The target was a DUF4367 domain-containing protein from an unclassified Pontibacter.

Target sequence: MEGIEAVELPCFAVKDTIDFHLPKSFNNGKTTWYREGFTQAYTSESGSQLVIICDFKHDVPALSGKQYIVTSQSDRRREGKMNKTDFLWREEDAFGFIVYYSNVTENEKELFDSIIDEIIVQVKKE

Starting minibinder sequence: MLSKKEIKKILKILSKIKDFLFETSQYLYENYEDDELADEIIIKFNKKWSSLALISSKLRKKLQ

Co-folded model of the target and the binder:
């Protein structure tokens, strides 16, 4: 991935620091804090989003409803197409840690899958 | 300049502080609902935990 930057994101809910890499085309991230934890949202120049939820009690899908058509689902992974668009989404849930992407084009999918895969491997090791 | 011995000592202290922040935050979360002061303390302690985790990461990298 050309023009990448390393990110360290501490997640209190899983008592670990998650290390991953984002293209420089993403912003620095916006953190929203609340009593259960926080949400960290990254937006690329193209408008695609990567979001991390570090939350003790997150037990419902972050991406749900009729906007998010599910095309594949397993235990803690849901993915599909955004309704009335060609944009893609994917959500991974690891009890206290959710990571998802949305507004992702087919050309960007491999990149975003790689980012999520790098993140989720670290969470499941502990 | 901090020596590797001093860095290891600091890391142990930070670990104890992070444990305290986590335990206090969890106790408040589990025992107090709809309590504005408890929520404020939980959020502040979680933020401090995160800040210390980043400092710990930087210190560990200097030991490599």
């Amino acid at each position: 991935m050309e023009g990448i930057e390393a990110v360290e994101l501490p997640c209190f809910a899983v008592k670990d620091t998650i290390d991953f890499h984002l293209p420089k085309s993403f912003n620095n991230g916006k953190t929203t804090w609340y009593r259960e934890g926080f949400t960290q949202a990254y937006t690329s120049e193209s408008g695609s989003q990567l979001v991390i939820i570090c939350d003790f009690k997150h037990d419902v899908p972050a991406l749900s409803g009729k906007q998010y058509i599910v095309t594949s689902q397993s235990d803690r992974r849901r993915e599909g197409k955004m309704n009335k668009t060609d944009f893609l989404w994917r959500e991974e849930d690891a009890f206290g840690f959710i990571v998802y992407y949305s507004n992702v084009t087919e050309n960007e999918k491999e990149l975003f899958d790689s980012i999520i895969d790098e993140i989720i491997v670290q969470v499941k090791k502990e | 300049m901090l020596s590797k011995k001093e860095i290891k000592k600091i890391l142990k202290i930070l670990s104890k502080i992070k444990d305290f922040l986590f335990e206090t935050s969890q106790y408040l979360y589990e025992n107090y609902e709809d309590d504005e002061l408890a929520d404020e303390i939980i959020i502040k302690f979680n933020k401090k935990w995160s800040s210390l985790a980043l400092i710990s990461s930087k210190l560990r990298k200097k030991l490599q």

Every effect reported here rests on predicted structures and computed rankings, not on measurement.

The first design made the substitution S56R in the binder's second helix, where the serine had no steady contact with the target. It ranked far higher than the starting sequence and became the incumbent, the best design so far. The arginine packed against target D16 and formed a salt bridge with it, despite lying near the positive target K15. Binder K18 also gained a salt bridge to D16 and a hydrogen bond to the K15 backbone, and binder A53 met D16, although some packing on target K15 and R35 was lost. Engaging this acidic loop residue probably drove the gain.

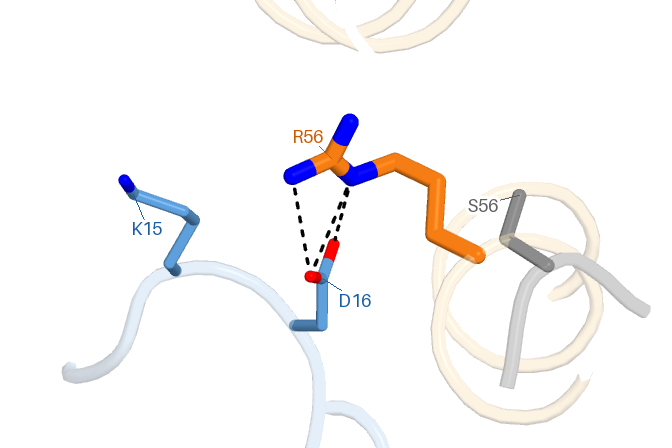
S56R beside target K15 and D16, with the old side chain in gray, the new one in orange and target residues in blue. Only one of the repeated predictions is pictured each time, with dashes for its possible hydrogen bonds; the text counts only contacts that most of the models share.

F22R replaced a phenylalanine in the first helix that packed against target F12 and F56. The ranking was essentially unchanged, and the incumbent stayed. Arginine touched the same rings, while binder W49 gained contact with target K15 and D16. A long side chain could apparently stand in for an aromatic one here.

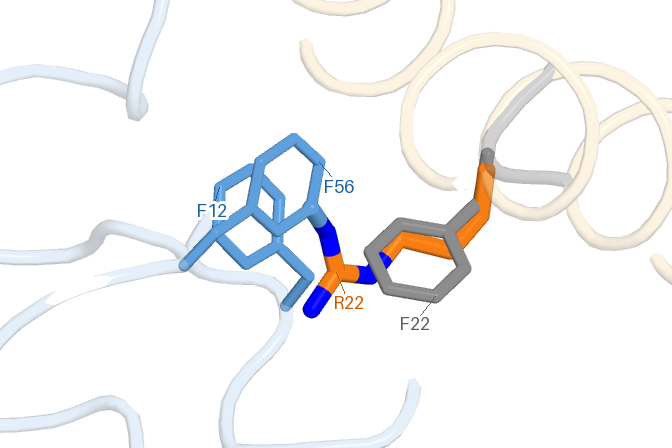
F22R with target F12 and F56.

One turn along that helix, Q26K altered a glutamine that only grazed target F56. This design ranked higher and became the incumbent. The lysine packed against F56, and binder W49 gained contact with target D16. Lysine's hydrocarbon stem may have covered the ring better than glutamine had.

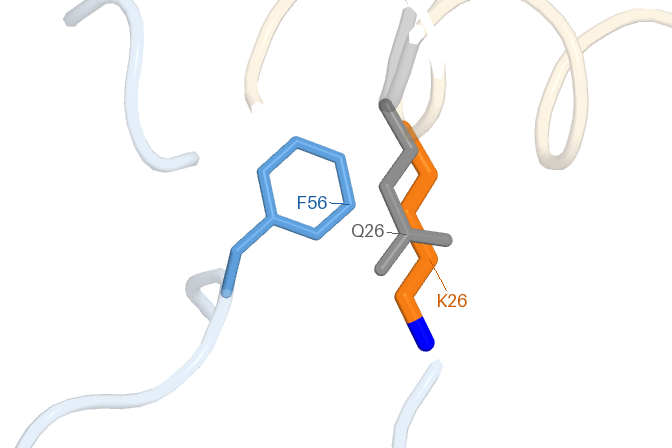
Q26K with target F56.

In the second helix, W49R exchanged a tryptophan that lay across target P10, C11, F12, K15 and D16. The design ranked far lower than the incumbent. Arginine retained only F12, while binder F22 lost its packing and binder K18 its salt bridge. New contacts from binder Y29 and N46 to the target's R35–E36 loop and K57 did not compensate. The broad indole ring seemed to seat the surrounding interface as well as covering its own patch.

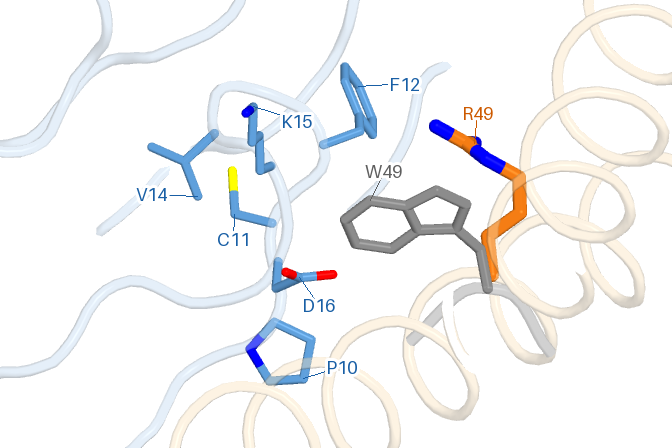
W49R with target P10, C11, F12, V14, K15 and D16.

W49F put a smaller aromatic ring in place of the same tryptophan, with its contacts from target P10 to D16. It ranked lower. Phenylalanine, like arginine, reached only target F12, though the other binder residues kept their contacts. Aromatic character probably limited the damage, but spanning the patch appeared to require tryptophan's size.

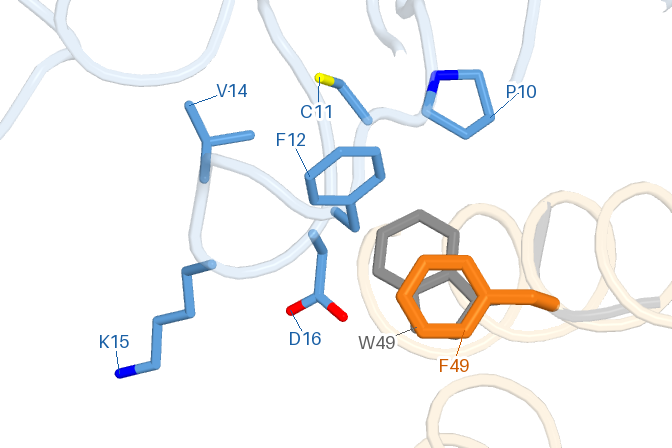
W49F with target P10, C11, F12, V14, K15 and D16.

F22V substituted a short, branched side chain for the ring resting on target F12 and F56. A far lower ranking followed. Valine made no steady target contact, and the packing of binder K26 on target F56 and binder W49 on target D16 disappeared, although binder Y29 and L54 gained contacts. Since arginine had been tolerated, reach seemed to matter more at this position than hydrophobicity alone.

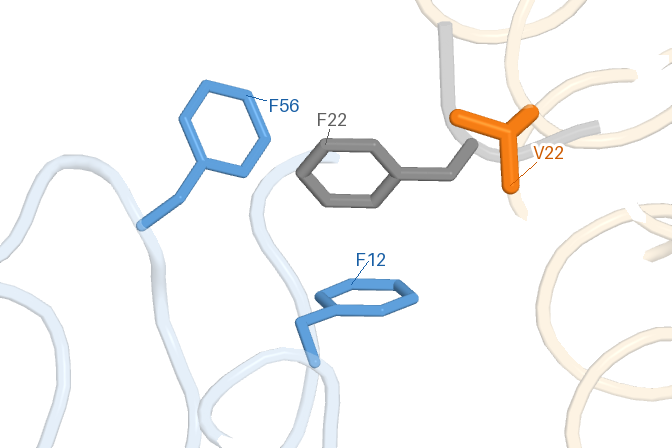
F22V with target F12 and F56.

N46D converted a second-helix asparagine that packed on target W33 into its acidic counterpart. The result ranked far below the incumbent. Aspartate still touched W33, and the small shifts elsewhere offered no clear explanation. Plausibly, a charge was costly to shield from water beside the aromatic ring, or the amide's ability to donate hydrogen bonds was missed.

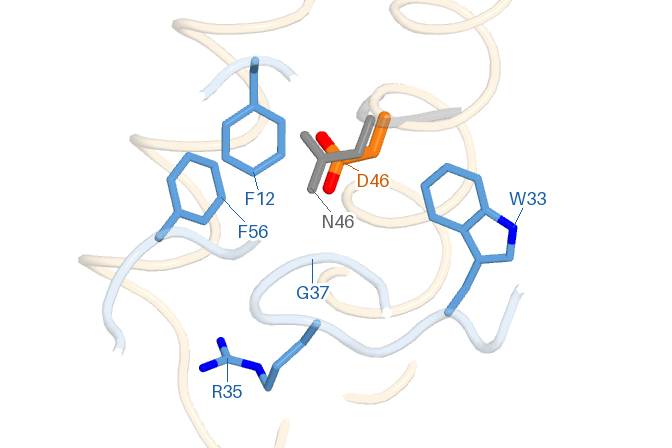
N46D with target F12, W33, R35, G37 and F56.

Near the binder's C-terminus, R60M replaced an arginine that packed on target D16 and formed a salt bridge with it. This design ranked lower. Methionine had no steady contact with the target, and binder W49 also lost touch with D16. The aspartate appeared to favor a positive partner here, which a long but neutral side chain could not supply.

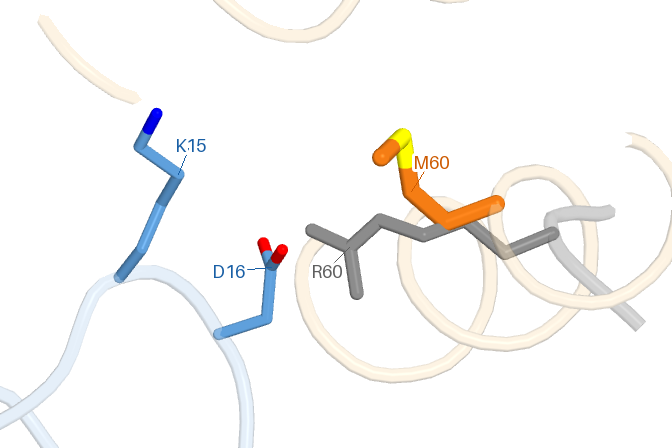
R60M with target K15 and D16.

Early in the second helix, D39E lengthened an aspartate that lay against target R35 in a salt bridge. The substitution left the design ranked lower. Glutamate still packed on R35, but the salt bridge was gone, as was the contact between binder W49 and target D16. Although the charge was conserved, the extra methylene probably put the carboxylate out of position.

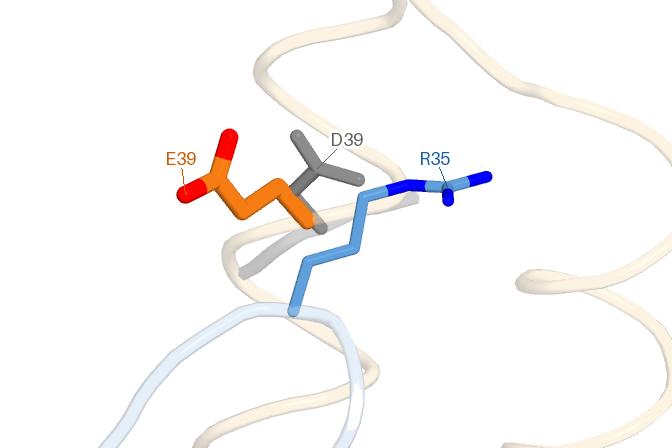
D39E with target R35.

S50E introduced an acid midway along the second helix, where serine packed on target P10. It ranked far lower. Glutamate kept P10 and also reached target W33, and binder L54 gained contact with target E8, so lost packing could not explain the fall. More likely, a long, charged side chain was poorly suited to the largely nonpolar surface of proline and tryptophan.

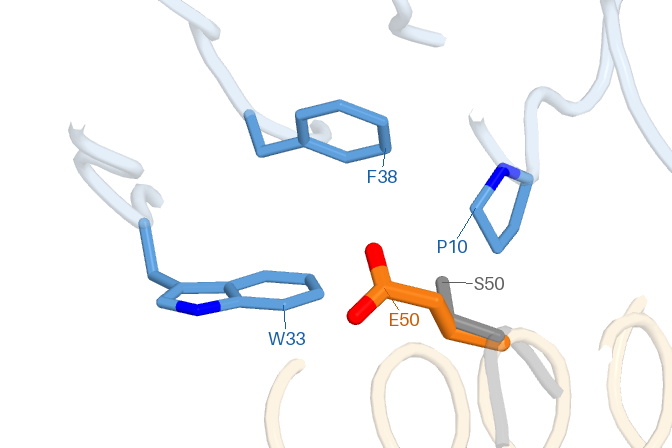
S50E with target P10, W33 and F38.

In the loop between the binder's helices, E33K reversed the charge of a glutamate that only brushed target R35. The design ranked about level with the incumbent, which was retained. The lysine lay near the like charge of R35 without evident cost, perhaps because it remained exposed to solvent.

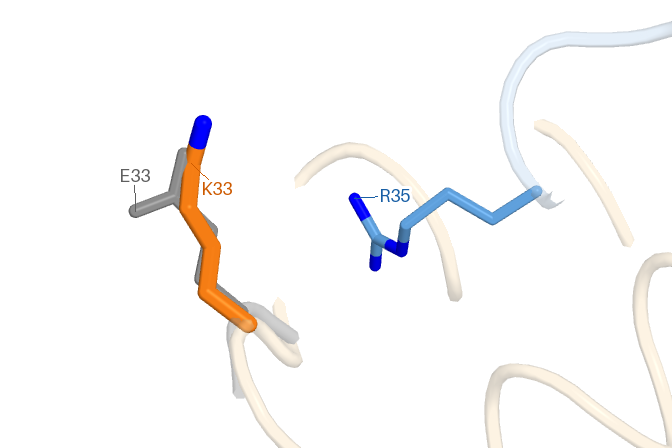
E33K with target R35.

K47P placed proline within the second helix, at a lysine that packed on target W33. The ranking fell far below the incumbent's. Proline still touched W33 and binder S50 now did too, while binder W49 lost target D16. Proline lacks the backbone amide hydrogen that a helix needs, and it may have strained the segment carrying much of the interface.

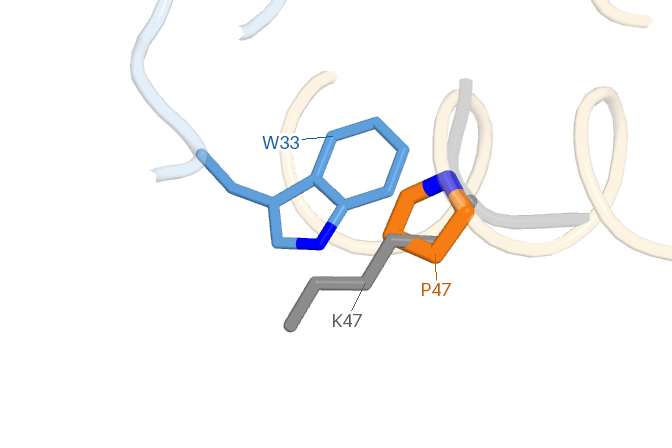
K47P with target W33.

E33H returned to the binder's loop glutamate and its marginal contact with target R35. The ranking hardly moved, and the incumbent stood. Histidine likewise only skimmed R35. With acidic, basic and largely neutral residues all faring alike, the position appeared to contribute little.

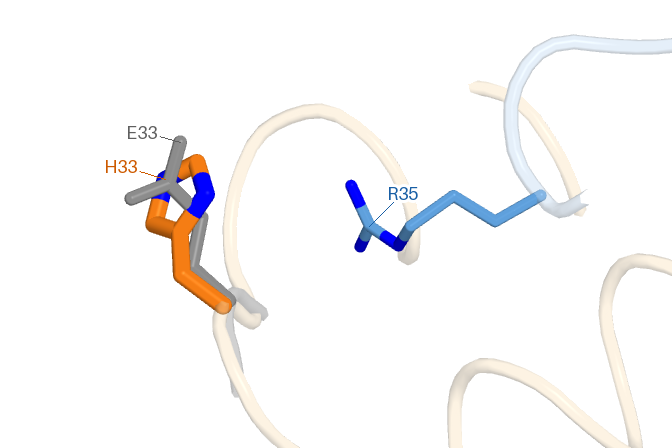
E33H with target R35.

K47V exchanged the lysine lying against target W33 for valine. This design ranked lower. The contact with W33 persisted, so the contacts alone did not account for the decline. Valine's modest helix propensity may have contributed, as may the loss of a long, positive side chain beside the indole ring.

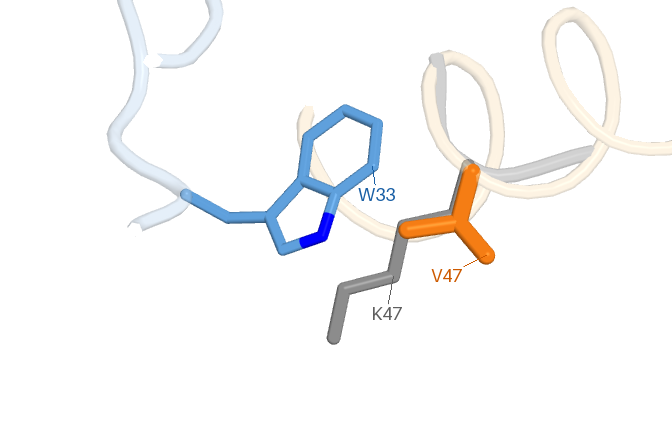
K47V with target W33.

One turn earlier in the helix, I43T replaced an isoleucine that packed on target Y34 and R35. It ranked below the incumbent. Threonine made only glancing contact with either residue. Being smaller and more polar, it probably left uncovered a stretch of target loop that isoleucine had shielded.

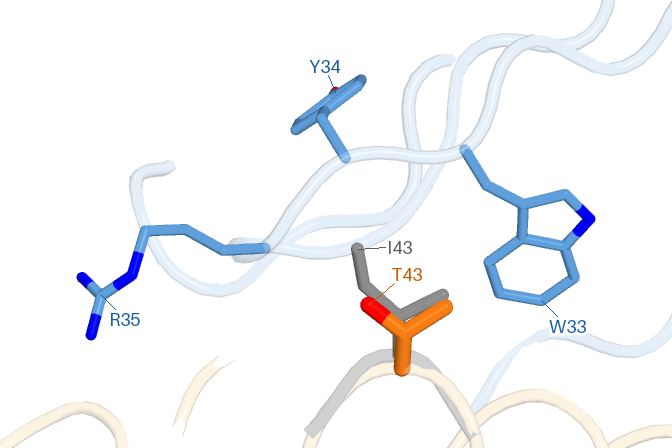
I43T with target W33, Y34 and R35.

S50N put an amide in place of the serine resting on target P10. The design ranked higher and became the incumbent. Asparagine kept P10 and added packing on target W33. Glutamate had reached the same residues with the opposite result, which suggested that the extra contact paid off only when made by a compact, uncharged side chain.

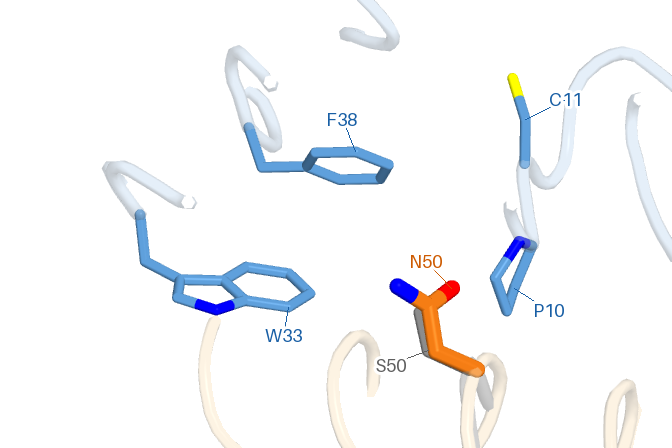
S50N with target P10, C11, W33 and F38.

On this background, K47F substituted an aromatic ring for the lysine that packed on target W33. A lower ranking resulted. Phenylalanine also touched W33, but binder N46 lost its contact with target F12. Proline, valine and phenylalanine had all reached W33 without matching lysine, so its positive charge or flexibility probably mattered more than contact alone.

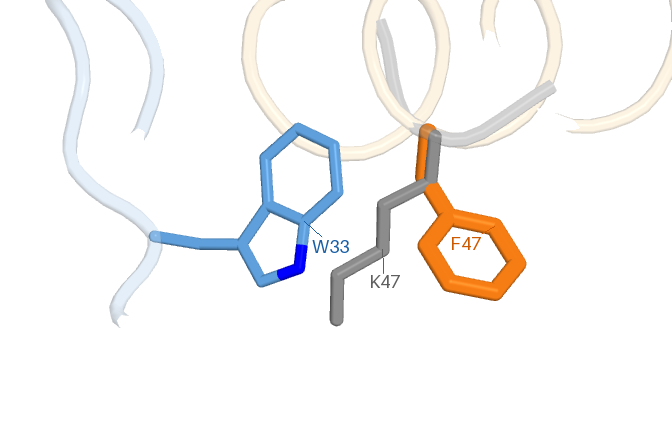
K47F with target W33.

A53K enlarged a second-helix alanine that sat against target D16. It ranked far lower than the incumbent. The complex could not be modelled with confidence, so no new contacts could be assigned. Although a lysine might have paired with the aspartate, there was probably too little room for it where the helix approached the target so closely.

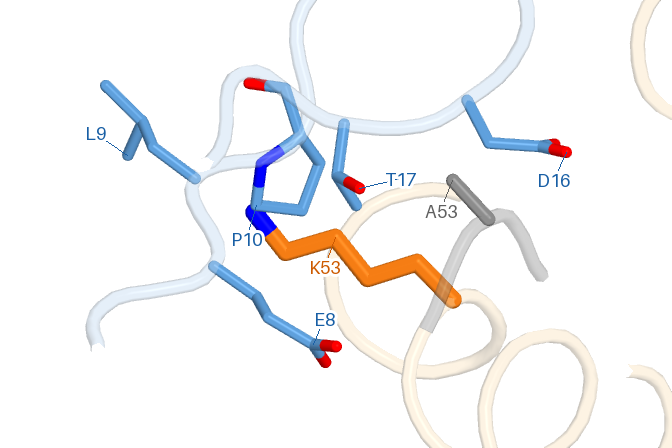
A53K laid onto the earlier design's pose, with target E8, L9, P10, D16 and T17.

The best design overall carried S56R, Q26K and S50N. It ranked far higher than the starting sequence, and its interface was predicted with confidence.

Final minibinder sequence: MLSKKEIKKILKILSKIKDFLFETSKYLYENYEDDELADEIIIKFNKKWNSLALIRSKLRKKLQ

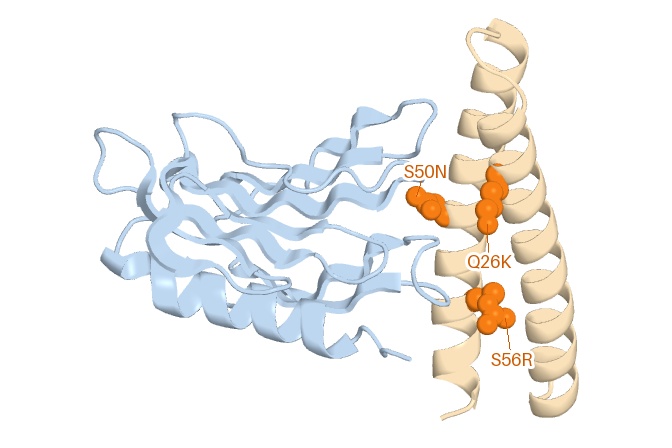
The final complex, with the target in pale blue, the binder in pale orange and the side chains that differ from the start as orange spheres.

The predictions favored a binder that covered the target's aromatic and proline surface closely and met the surrounding charges with well-placed partners. At the center, binder position 49 needed tryptophan to span target P10, C11, F12 and D16. Position 22 needed enough reach for target F12 and F56, which phenylalanine or arginine supplied, and lysine at 26 added packing on F56. Around target W33, the preferred binder residues were neutral asparagines at 46 and 50 and lysine at 47, with isoleucine at 43 extending the cover to target Y34 and R35.

Among the charged sites, target D16 favored positive partners, namely binder R56 and R60, supported by K18, while target R35 paired better with aspartate than glutamate at binder position 39. Binder S57 and K61 engaged target E8, and binder Y29, Y32 and I42 lay along the R35 loop, but these positions were not varied. Binder position 33 accepted each residue tried. The predictions disfavored acids at binder positions 46 and 50, smaller side chains at 22, 43 and 49, loss of the positive charge at 60, proline or hydrophobic replacements at 47, and a long side chain in place of the alanine at 53.